Mutants of a minibinder against a ferritin-like protein

The site on this ferritin-like domain-containing protein from Bacteroidota poses a problem of mixed chemistry. Its largely helical surface sets lysines and glutamates among nonpolar side chains, and a binder that covers it must make up for the water it strips from charged groups. The structures and binding outcomes described here are computed predictions, not measurements.

Target sequence: MKKTQSDAHHQGNGHSAKKKSDVAHGLHALFVNELRDIYWAENALTKAIPGMIKNATSKELVAALTGHLEETKEQVTRLEEVFSLFNEKVEGKKCEAMAGLIKEAEEIMENTEKGTVRDAGIILAAQKVEHYEIATYGTLLSFAKTLGEDEAADLLQKSLSEEMGADVKLTEIAEAHINEDAMEAA

Starting 70-residue binder: NEELVRFIQAGLTLPVDPDDPLEFKFSGNISVMIYADGEIIVVDEEDDEVSFYDPATDEFLTREEYEALQ

Predicted structure:
């Protein structure tokens, strides 16, 4: 019998452990690919946020973007820790979604006058980024839990919570006065 | 304040990539951004204060004061 030599490769089972190994390998590979995607995205975002800071006018927005830059740098380091927990090489894979979101943010800044309208546009772009990250970290957290990777799940939960907090902060800044002030600018 | 000025002046001796502004932390609550066009933004996150450093005078300007010089 061929004995499913793959069985020996996959840990034999409950006599179906080999098949469970194959399923875990597939989800593990998907997880690692998406980890590389968000790693690229976070690194790209660290390069983009300083331009947003320079283009923002409201001191509350400048301060929020500055604090979020620091959070994003910490999130990059935290992803490196997750790679280490999986014994995977730290590397990014171009995230087309984030590249597109950054490009759209740049277009908004290029096509608005400096002031409250540009501030509203920066918040719009930044919240799209946050919602992309919330979706991504939420899914990665779920994958990590399914894979039984509790330390990685704890790290990903922390990043998810930080992105949710950033989104709430941007909404508060917009609704406190920036959107209304932008309507009155002329 | 004198320590922050010396800190910024040391940063100003470094080359600045147009695509990668320099960012420095001073005392944990103060961030300094140095851009390739010479703009220097100082952010105090404790009270959300923003100022612009003028290397000609070693003064920290409000946005209004800074824009008046442009």
């Amino acid at each position: 019998m061929k004995k499913t030599q793959s069985d020996a490769h996959h840990q034999g089972n409950g006599h179906s452990a080999k098949k469970k190994s194959d399923v875990a390998h597939g989800l593990h590979a998907l997880f690692v690919n998406e980890l590389r995607d968000i790693y690229w995205a976070e690194n790209a975002l660290t390069k983009a946020i300083p331009g947003m800071i320079k283009n923002a006018t409201s001191k509350e927005l400048v301060a929020a973007l500055t604090g979020h830059l620091e959070e994003t740098k910490e999130q990059v380091t935290r992803l490196e820790e997750v790679f280490s927990l999986f014994n995977e090489k730290v590397e990014g894979k171009k995230c087309e979604a984030m590249a597109g979101l950054i490009k759209e943010a740049e277009e908004i800044m290029e096509n608005t006058e400096k002031g409250t309208v540009r501030d509203a546009g920066i918040i719009l772009a930044a919240q799209k980024v946050e919602h992309y990250e919330i979706a991504t970290y939420g899914t990665l957290l779920s994958f990590a839990k399914t894979l039984g990777e509790d330390e990685a799940a704890d790290l990903l939960q922390k990043s998810l919570s930080e992105e949710m907090g950033a989104d709430v902060k941007l909404t508060e800044i917009a609704e406190a006065h920036i959107n209304e002030d932008a309507m009155e600018a002329a | 304040n004198e320590e922050l000025v010396r800190f910024i002046q040391a940063g100003l001796t470094l080359p600045v990539d147009p695509d990668d502004p320099l960012e420095f932390k001073f005392s944990g609550n103060i961030s300094v951004m140095i851009y390739a066009d010479g703009e220097i933004i100082v952010v105090d996150e404790e009270d959300d204060e923003v100022s612009f450093y003028d290397p000609a005078t070693d003064e920290f300007l409000t946005r209004e004061e800074y824009e008046a010089l442009q």

All mutations are in the binder. Each mutant is made from, and compared with, the best design so far, and its mutations carry forward only where stated.

1. Q: Is the mutant with p.Ile41Val and p.Glu45Lys predicted to bind more strongly?
A: No, predicted binding is far weaker. Beforehand, binder strand residue Ile41 grazes target Lys54, and loop residue Glu45 rests on target Thr66. The mutant cannot be placed reliably, so its contacts offer no explanation.

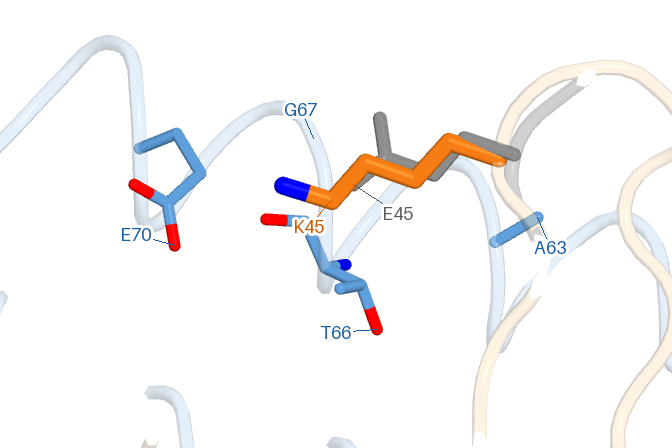
Overlay of p.Glu45Lys on the earlier pose, with the old side chain gray, the new one orange and target residues, including Thr66 and Glu70, blue. Each close-up shows one of several predicted models, with close polar atoms joined by dashes; some don't hold up in repeat predictions, and the text doesn't count them.

2. Q: Predict the consequence of p.Val50Gln and p.Arg63Ser for target engagement.
A: Much weaker engagement is expected. Binder Val50, on a strand, lies against target Lys59 and Val62, while the binder's helical Arg63 hydrogen-bonds to the backbone of target Ala56 and Thr57. No dependable pose remains, perhaps because glutamine is too polar for that patch or serine too short to reach.

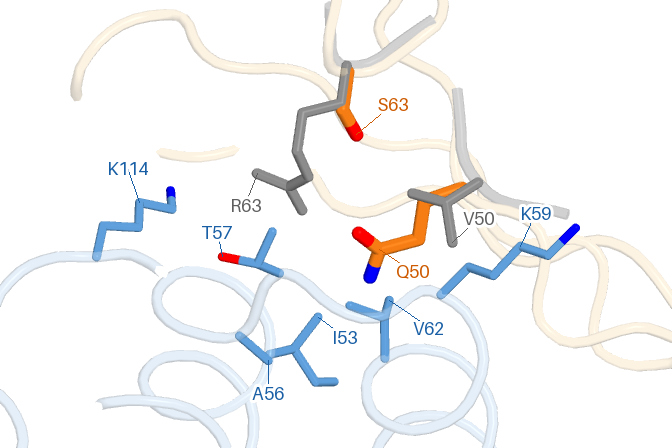
Overlay of p.Val50Gln and p.Arg63Ser near target Ala56, Thr57, Lys59 and Val62.

3. Q: What would you expect p.Ile41Trp and p.Arg63Asn to do to binding, if anything?
A: They are predicted to weaken it greatly, leaving the pose uncertain. Tryptophan may crowd the edge by target Lys54, or asparagine may fall short of the target backbone that arginine reaches.

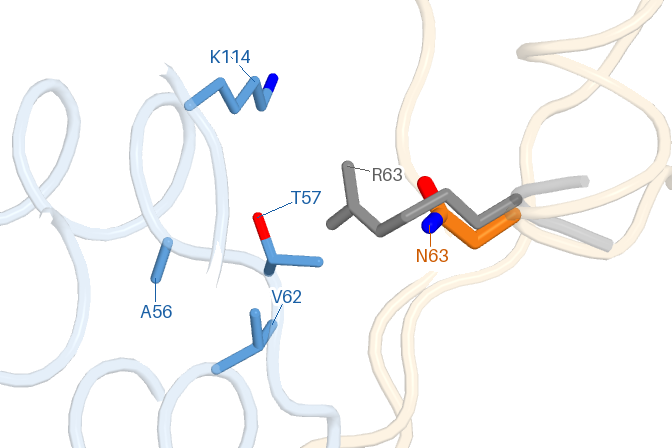
Overlay of p.Arg63Asn near target Ala56 and Thr57.

4. Q: Is the mutant with p.Asp37Tyr and p.Val50Asn predicted to bind more strongly?
A: No, modelled binding is far weaker, with no trustworthy pose. Tyrosine lacks the charge that pairs binder loop residue Asp37 with target Lys54, and asparagine would put a polar amide beside target Val62. Either could be responsible.

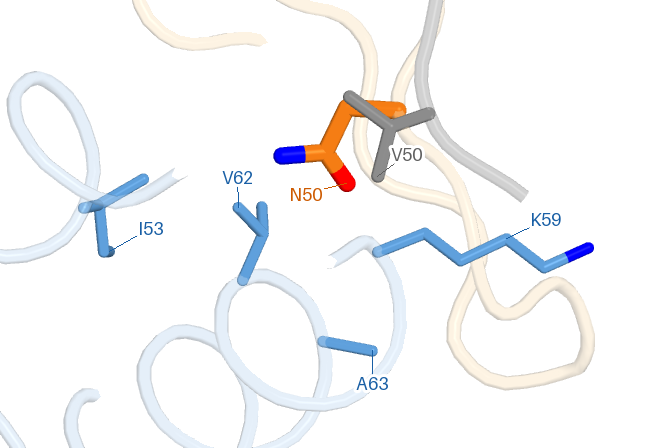
Overlay of p.Val50Asn near target Lys59 and Val62.

5. Q: Predict the consequence of p.Ile41Glu and p.Arg63His for target engagement.
A: Computed engagement falls sharply, and no clear pose emerges. Glutamate might pair with target Lys54, but it suits a strand less well than isoleucine, and histidine may miss arginine's hydrogen bonds to the target backbone.

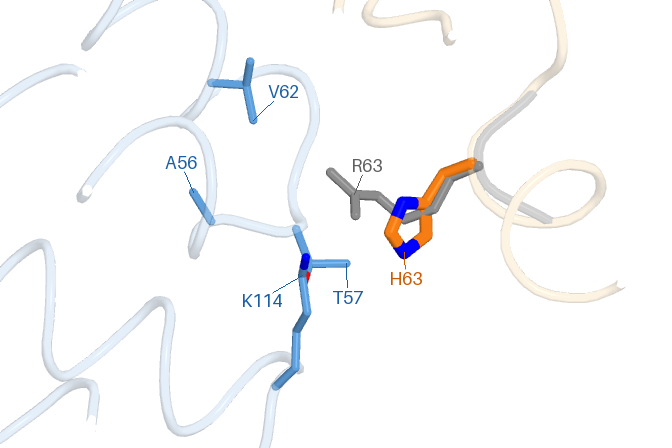
Overlay of p.Arg63His near target Ala56 and Thr57.

6. Q: What would you expect p.Ser31Phe and p.Ile41Glu to do to binding?
A: The prediction is much weaker binding. Binder strand residue Ser31 only brushes target Thr66 and Glu70, and the mutant has no settled placement. A ring may not fit there, though every mutant so far that replaces binder Ile41 also fares badly.

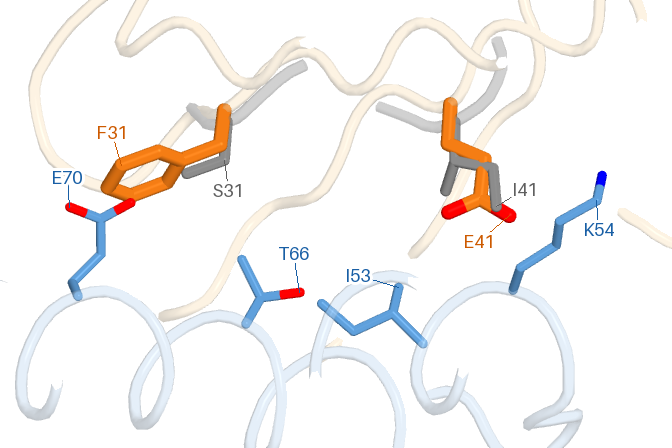
Overlay of p.Ser31Phe and p.Ile41Glu near target Ile53, Lys54, Thr66 and Glu70.

7. Q: Is the mutant with p.Asp17Ser and p.Arg63Glu predicted to bind more strongly?
A: No, it is predicted to bind far more weakly, in no definite pose. Binder loop residue Asp17 has no lasting target contact, so suspicion falls on losing the hydrogen bonds of binder Arg63, although neither mutation is tested alone.

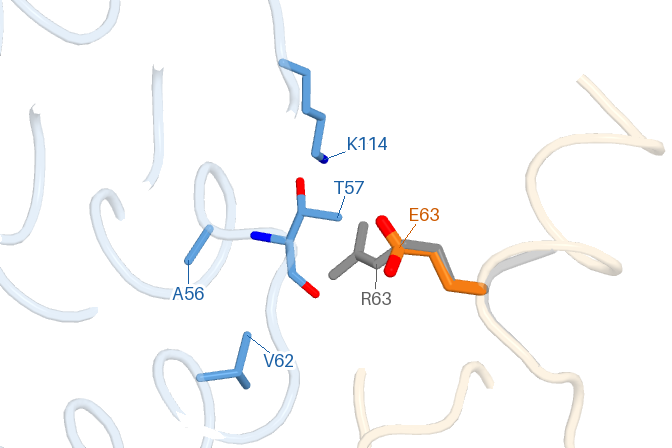
Overlay of p.Arg63Glu near target Ala56, Thr57 and Lys114.

8. Q: Predict the consequence of p.Glu23Phe and p.Tyr53Phe for target engagement.
A: Much stronger engagement is predicted, and both mutations carry forward. Binder strand residue Glu23 touches target Leu69 and forms a salt bridge with Lys73, but sits near the target's like-charged Glu70. Phenylalanine covers all three plus target Thr66, probably trading the bridge for broader packing and less repulsion. Binder position 53 makes no consistent contact either way, so position 23 is the likelier cause.

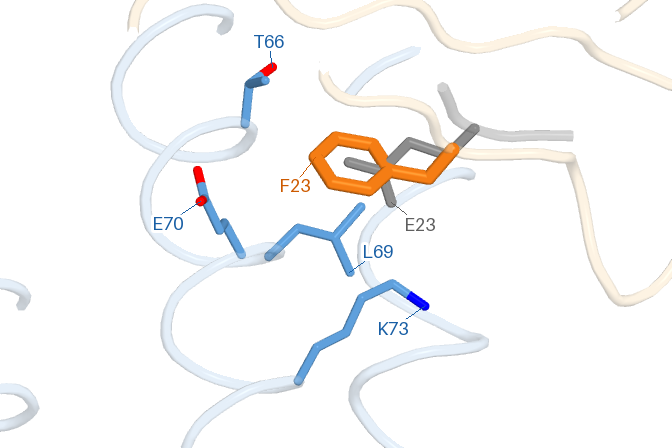
Close-up of p.Glu23Phe with target Thr66, Leu69, Glu70 and Lys73.

9. Q: What would you expect p.Glu45Lys and p.Asp48Glu to do to binding?
A: They strengthen predicted binding, and both are kept. Binder Glu45 by now lies near target Glu70, and lysine turns that likely repulsion into a salt bridge while resting on target Thr66. On a binder strand, Glu48 retains aspartate's contacts with target Glu60 and Ala63 and pairs with target Lys169, despite nearing Glu60's negative charge. The contrast with mutant 1 may reflect p.Ile41Val there or the changed background here.

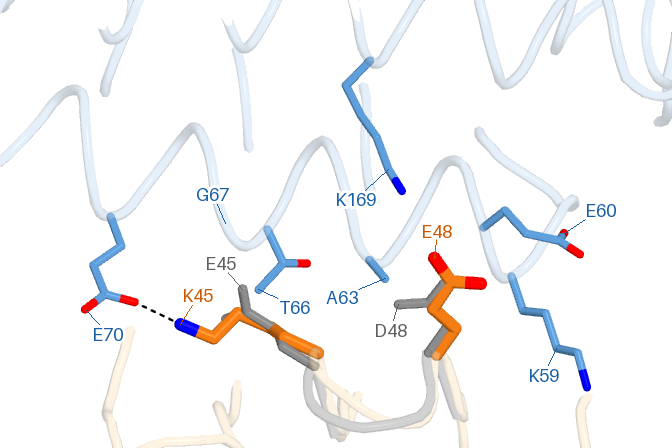
Close-up of p.Glu45Lys and p.Asp48Glu with target Glu60, Thr66, Glu70 and Lys169.

10. Q: Is the mutant with p.Asp20Pro and p.Ile41Gly predicted to bind more strongly?
A: No, computed binding is far weaker, with the pose unresolved. Binder loop residue Asp20 merely skims target Lys47, as binder Ile41 does target Ile53 and Lys54. Such light contacts suggest a structural cause: proline restricts a loop, and glycine can destabilize a strand.

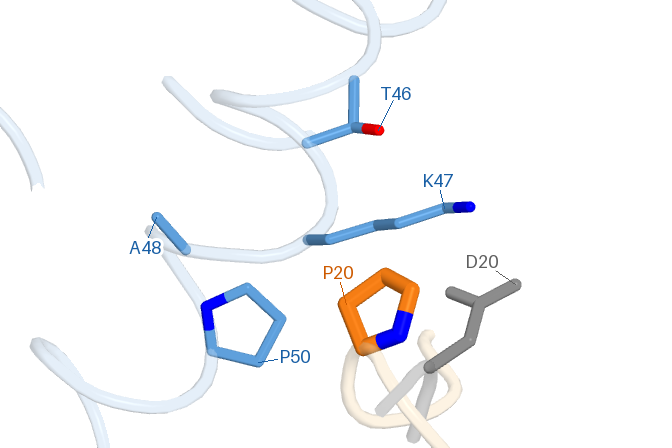
Overlay of p.Asp20Pro near target Lys47 and Pro50.

11. Q: Predict the consequence of p.Met33Phe and p.Arg63Glu for target engagement.
A: Little change is predicted. Binder strand residue Met33 touches target Ile53, and phenylalanine adds target Pro50, Thr66 and Leu69. Binder Glu63 loses the hydrogen bond to target Ala56, and among other shifts binder Glu48 loses its salt bridge. Gains may offset losses, and despite mutant 7, binder Arg63 is replaceable in this setting.

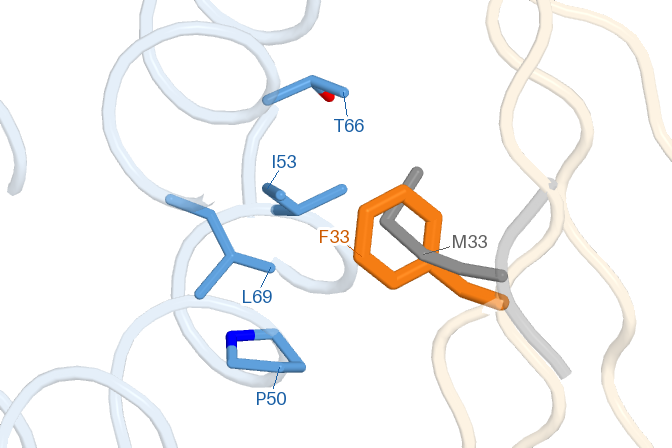
Close-up of p.Met33Phe with target Pro50, Ile53, Thr66 and Leu69.

12. Q: What would you expect p.Met33Leu and p.Glu46Lys to do to binding?
A: Modelled binding strengthens, making this the best design so far. Leucine keeps methionine's contact with target Ile53 and adds target Pro50, plausibly fitting this nonpolar patch more snugly. Binder loop position 46 has no stable contact before or after, but its charge reversal could contribute.

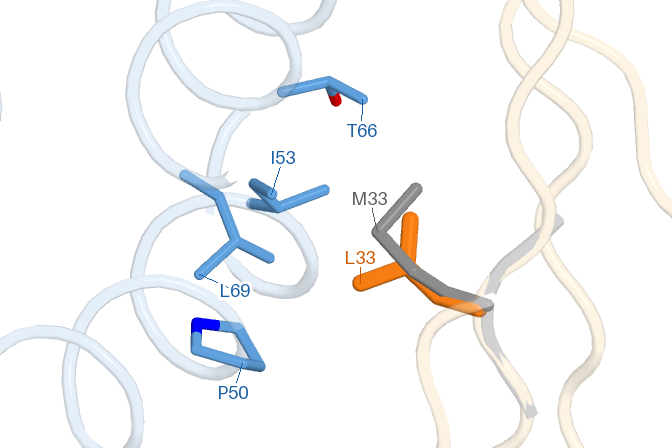
Close-up of p.Met33Leu with target Pro50 and Ile53.

13. Q: Is the mutant with p.Lys25Asn and p.Glu48Arg predicted to bind more strongly?
A: No, predicted binding is comparable. Binder strand position 25 exchanges its salt bridge with target Glu70 for a hydrogen bond. Binder Arg48 still lies against target Glu60 and Ala63, and relief from repulsion by Glu60 may balance the lost bridge to target Lys169.

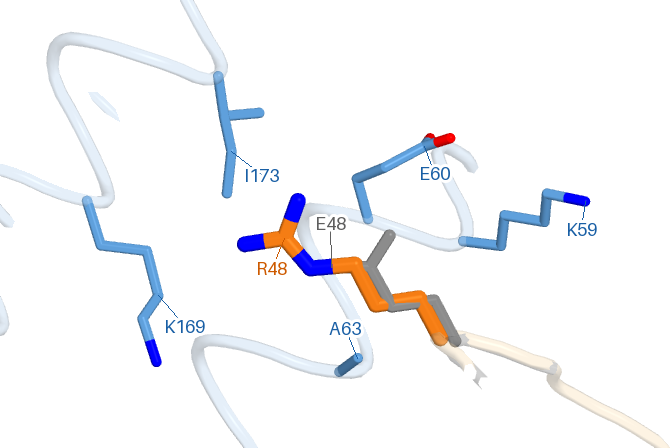
Close-up of p.Glu48Arg with target Glu60, Ala63 and Lys169.

14. Q: Predict the consequence of p.Ser31Ala and p.Lys45Met for target engagement.
A: Far weaker engagement is expected, without a reliable pose. Methionine cannot reproduce binder Lys45's salt bridge to target Glu70, a plausible cause, though losing the serine hydroxyl near target Thr66 and Glu70 may also matter.

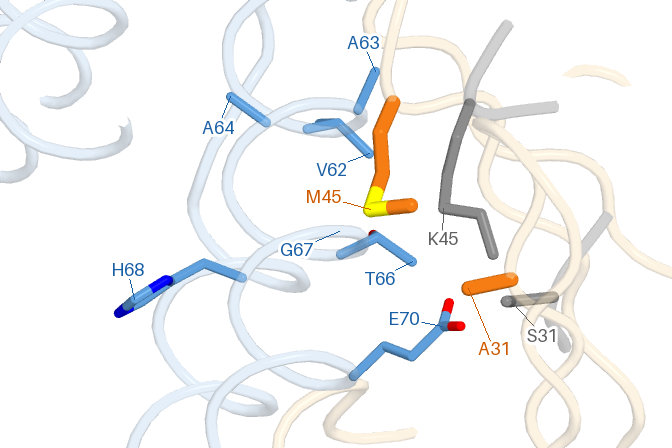
Overlay of p.Ser31Ala and p.Lys45Met near target Thr66, Gly67 and Glu70.

15. Q: What would you expect p.Asp37Trp and p.Glu48Lys to do to binding?
A: They greatly weaken computed binding. Tryptophan leans on target Lys54 in place of a salt bridge, while binder Lys48 stays against target Glu60 and Ala63 but loses the bridge to target Lys169. Since mutant 13 tolerates a positive residue at binder position 48, losing Asp37 is the likelier cause.

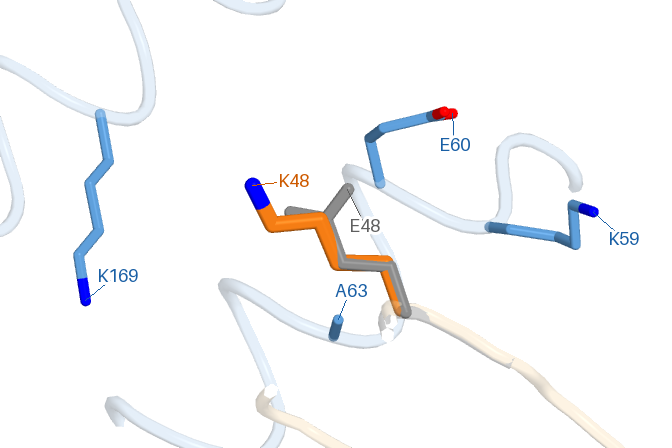
Close-up of p.Glu48Lys with target Glu60, Ala63 and Lys169.

16. Q: Is the mutant with p.Glu2Asp and p.Ser51Thr predicted to bind more strongly?
A: No, modelled binding is about the same. These conservative mutations, in a binder helix and strand respectively, involve no persistent target contact before or after.

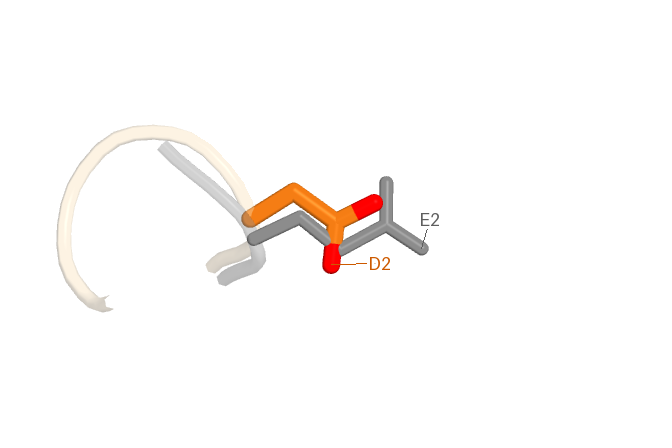
Close-up of p.Glu2Asp, with no target residue near enough to draw.

The best design overall is mutant 12, predicted to bind far better than the start and with a confidently modelled interface. It carries p.Glu23Phe, p.Met33Leu, p.Glu45Lys, p.Glu46Lys, p.Asp48Glu and p.Tyr53Phe.

Final sequence: NEELVRFIQAGLTLPVDPDDPLFFKFSGNISVLIYADGEIIVVDKKDEEVSFFDPATDEFLTREEYEALQ

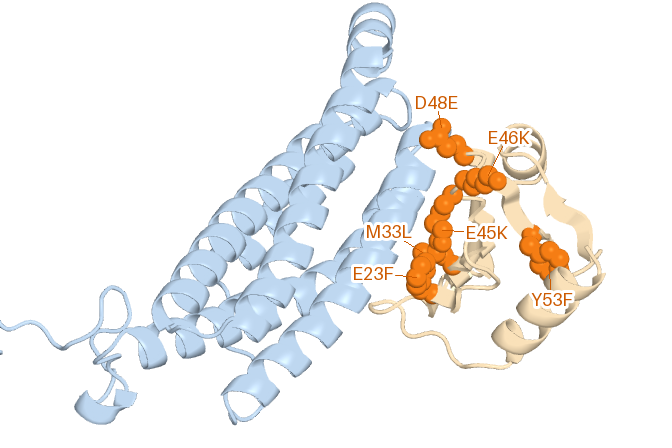
The final complex, with the target pale blue, the binder pale orange and side chains that differ from the start as orange spheres.

For this target, the predictions favor nonpolar packing bordered by complementary charges, although paired mutations make each position's role an inference. Packing comes from an aromatic binder Phe23 over target Thr66 and Leu69, binder Leu33 and Tyr35 around target Pro50, and the binder's compact Val43 and Val50 at target Val62. Binder Asp37 and Glu39 pair with target Lys54, binder Glu49 with target Lys59, and binder Lys25 and Lys45 with target Glu70. Binder position 48 seems able to take either charge.

The predictions also favor keeping binder Ile41 and Ser31, despite their light contacts, and Arg63, whose replacement is tolerated only alongside Phe33 in a later background. They argue against acidic side chains near target Glu70, polar ones at binder position 50 and aromatic ones in place of binder Asp37.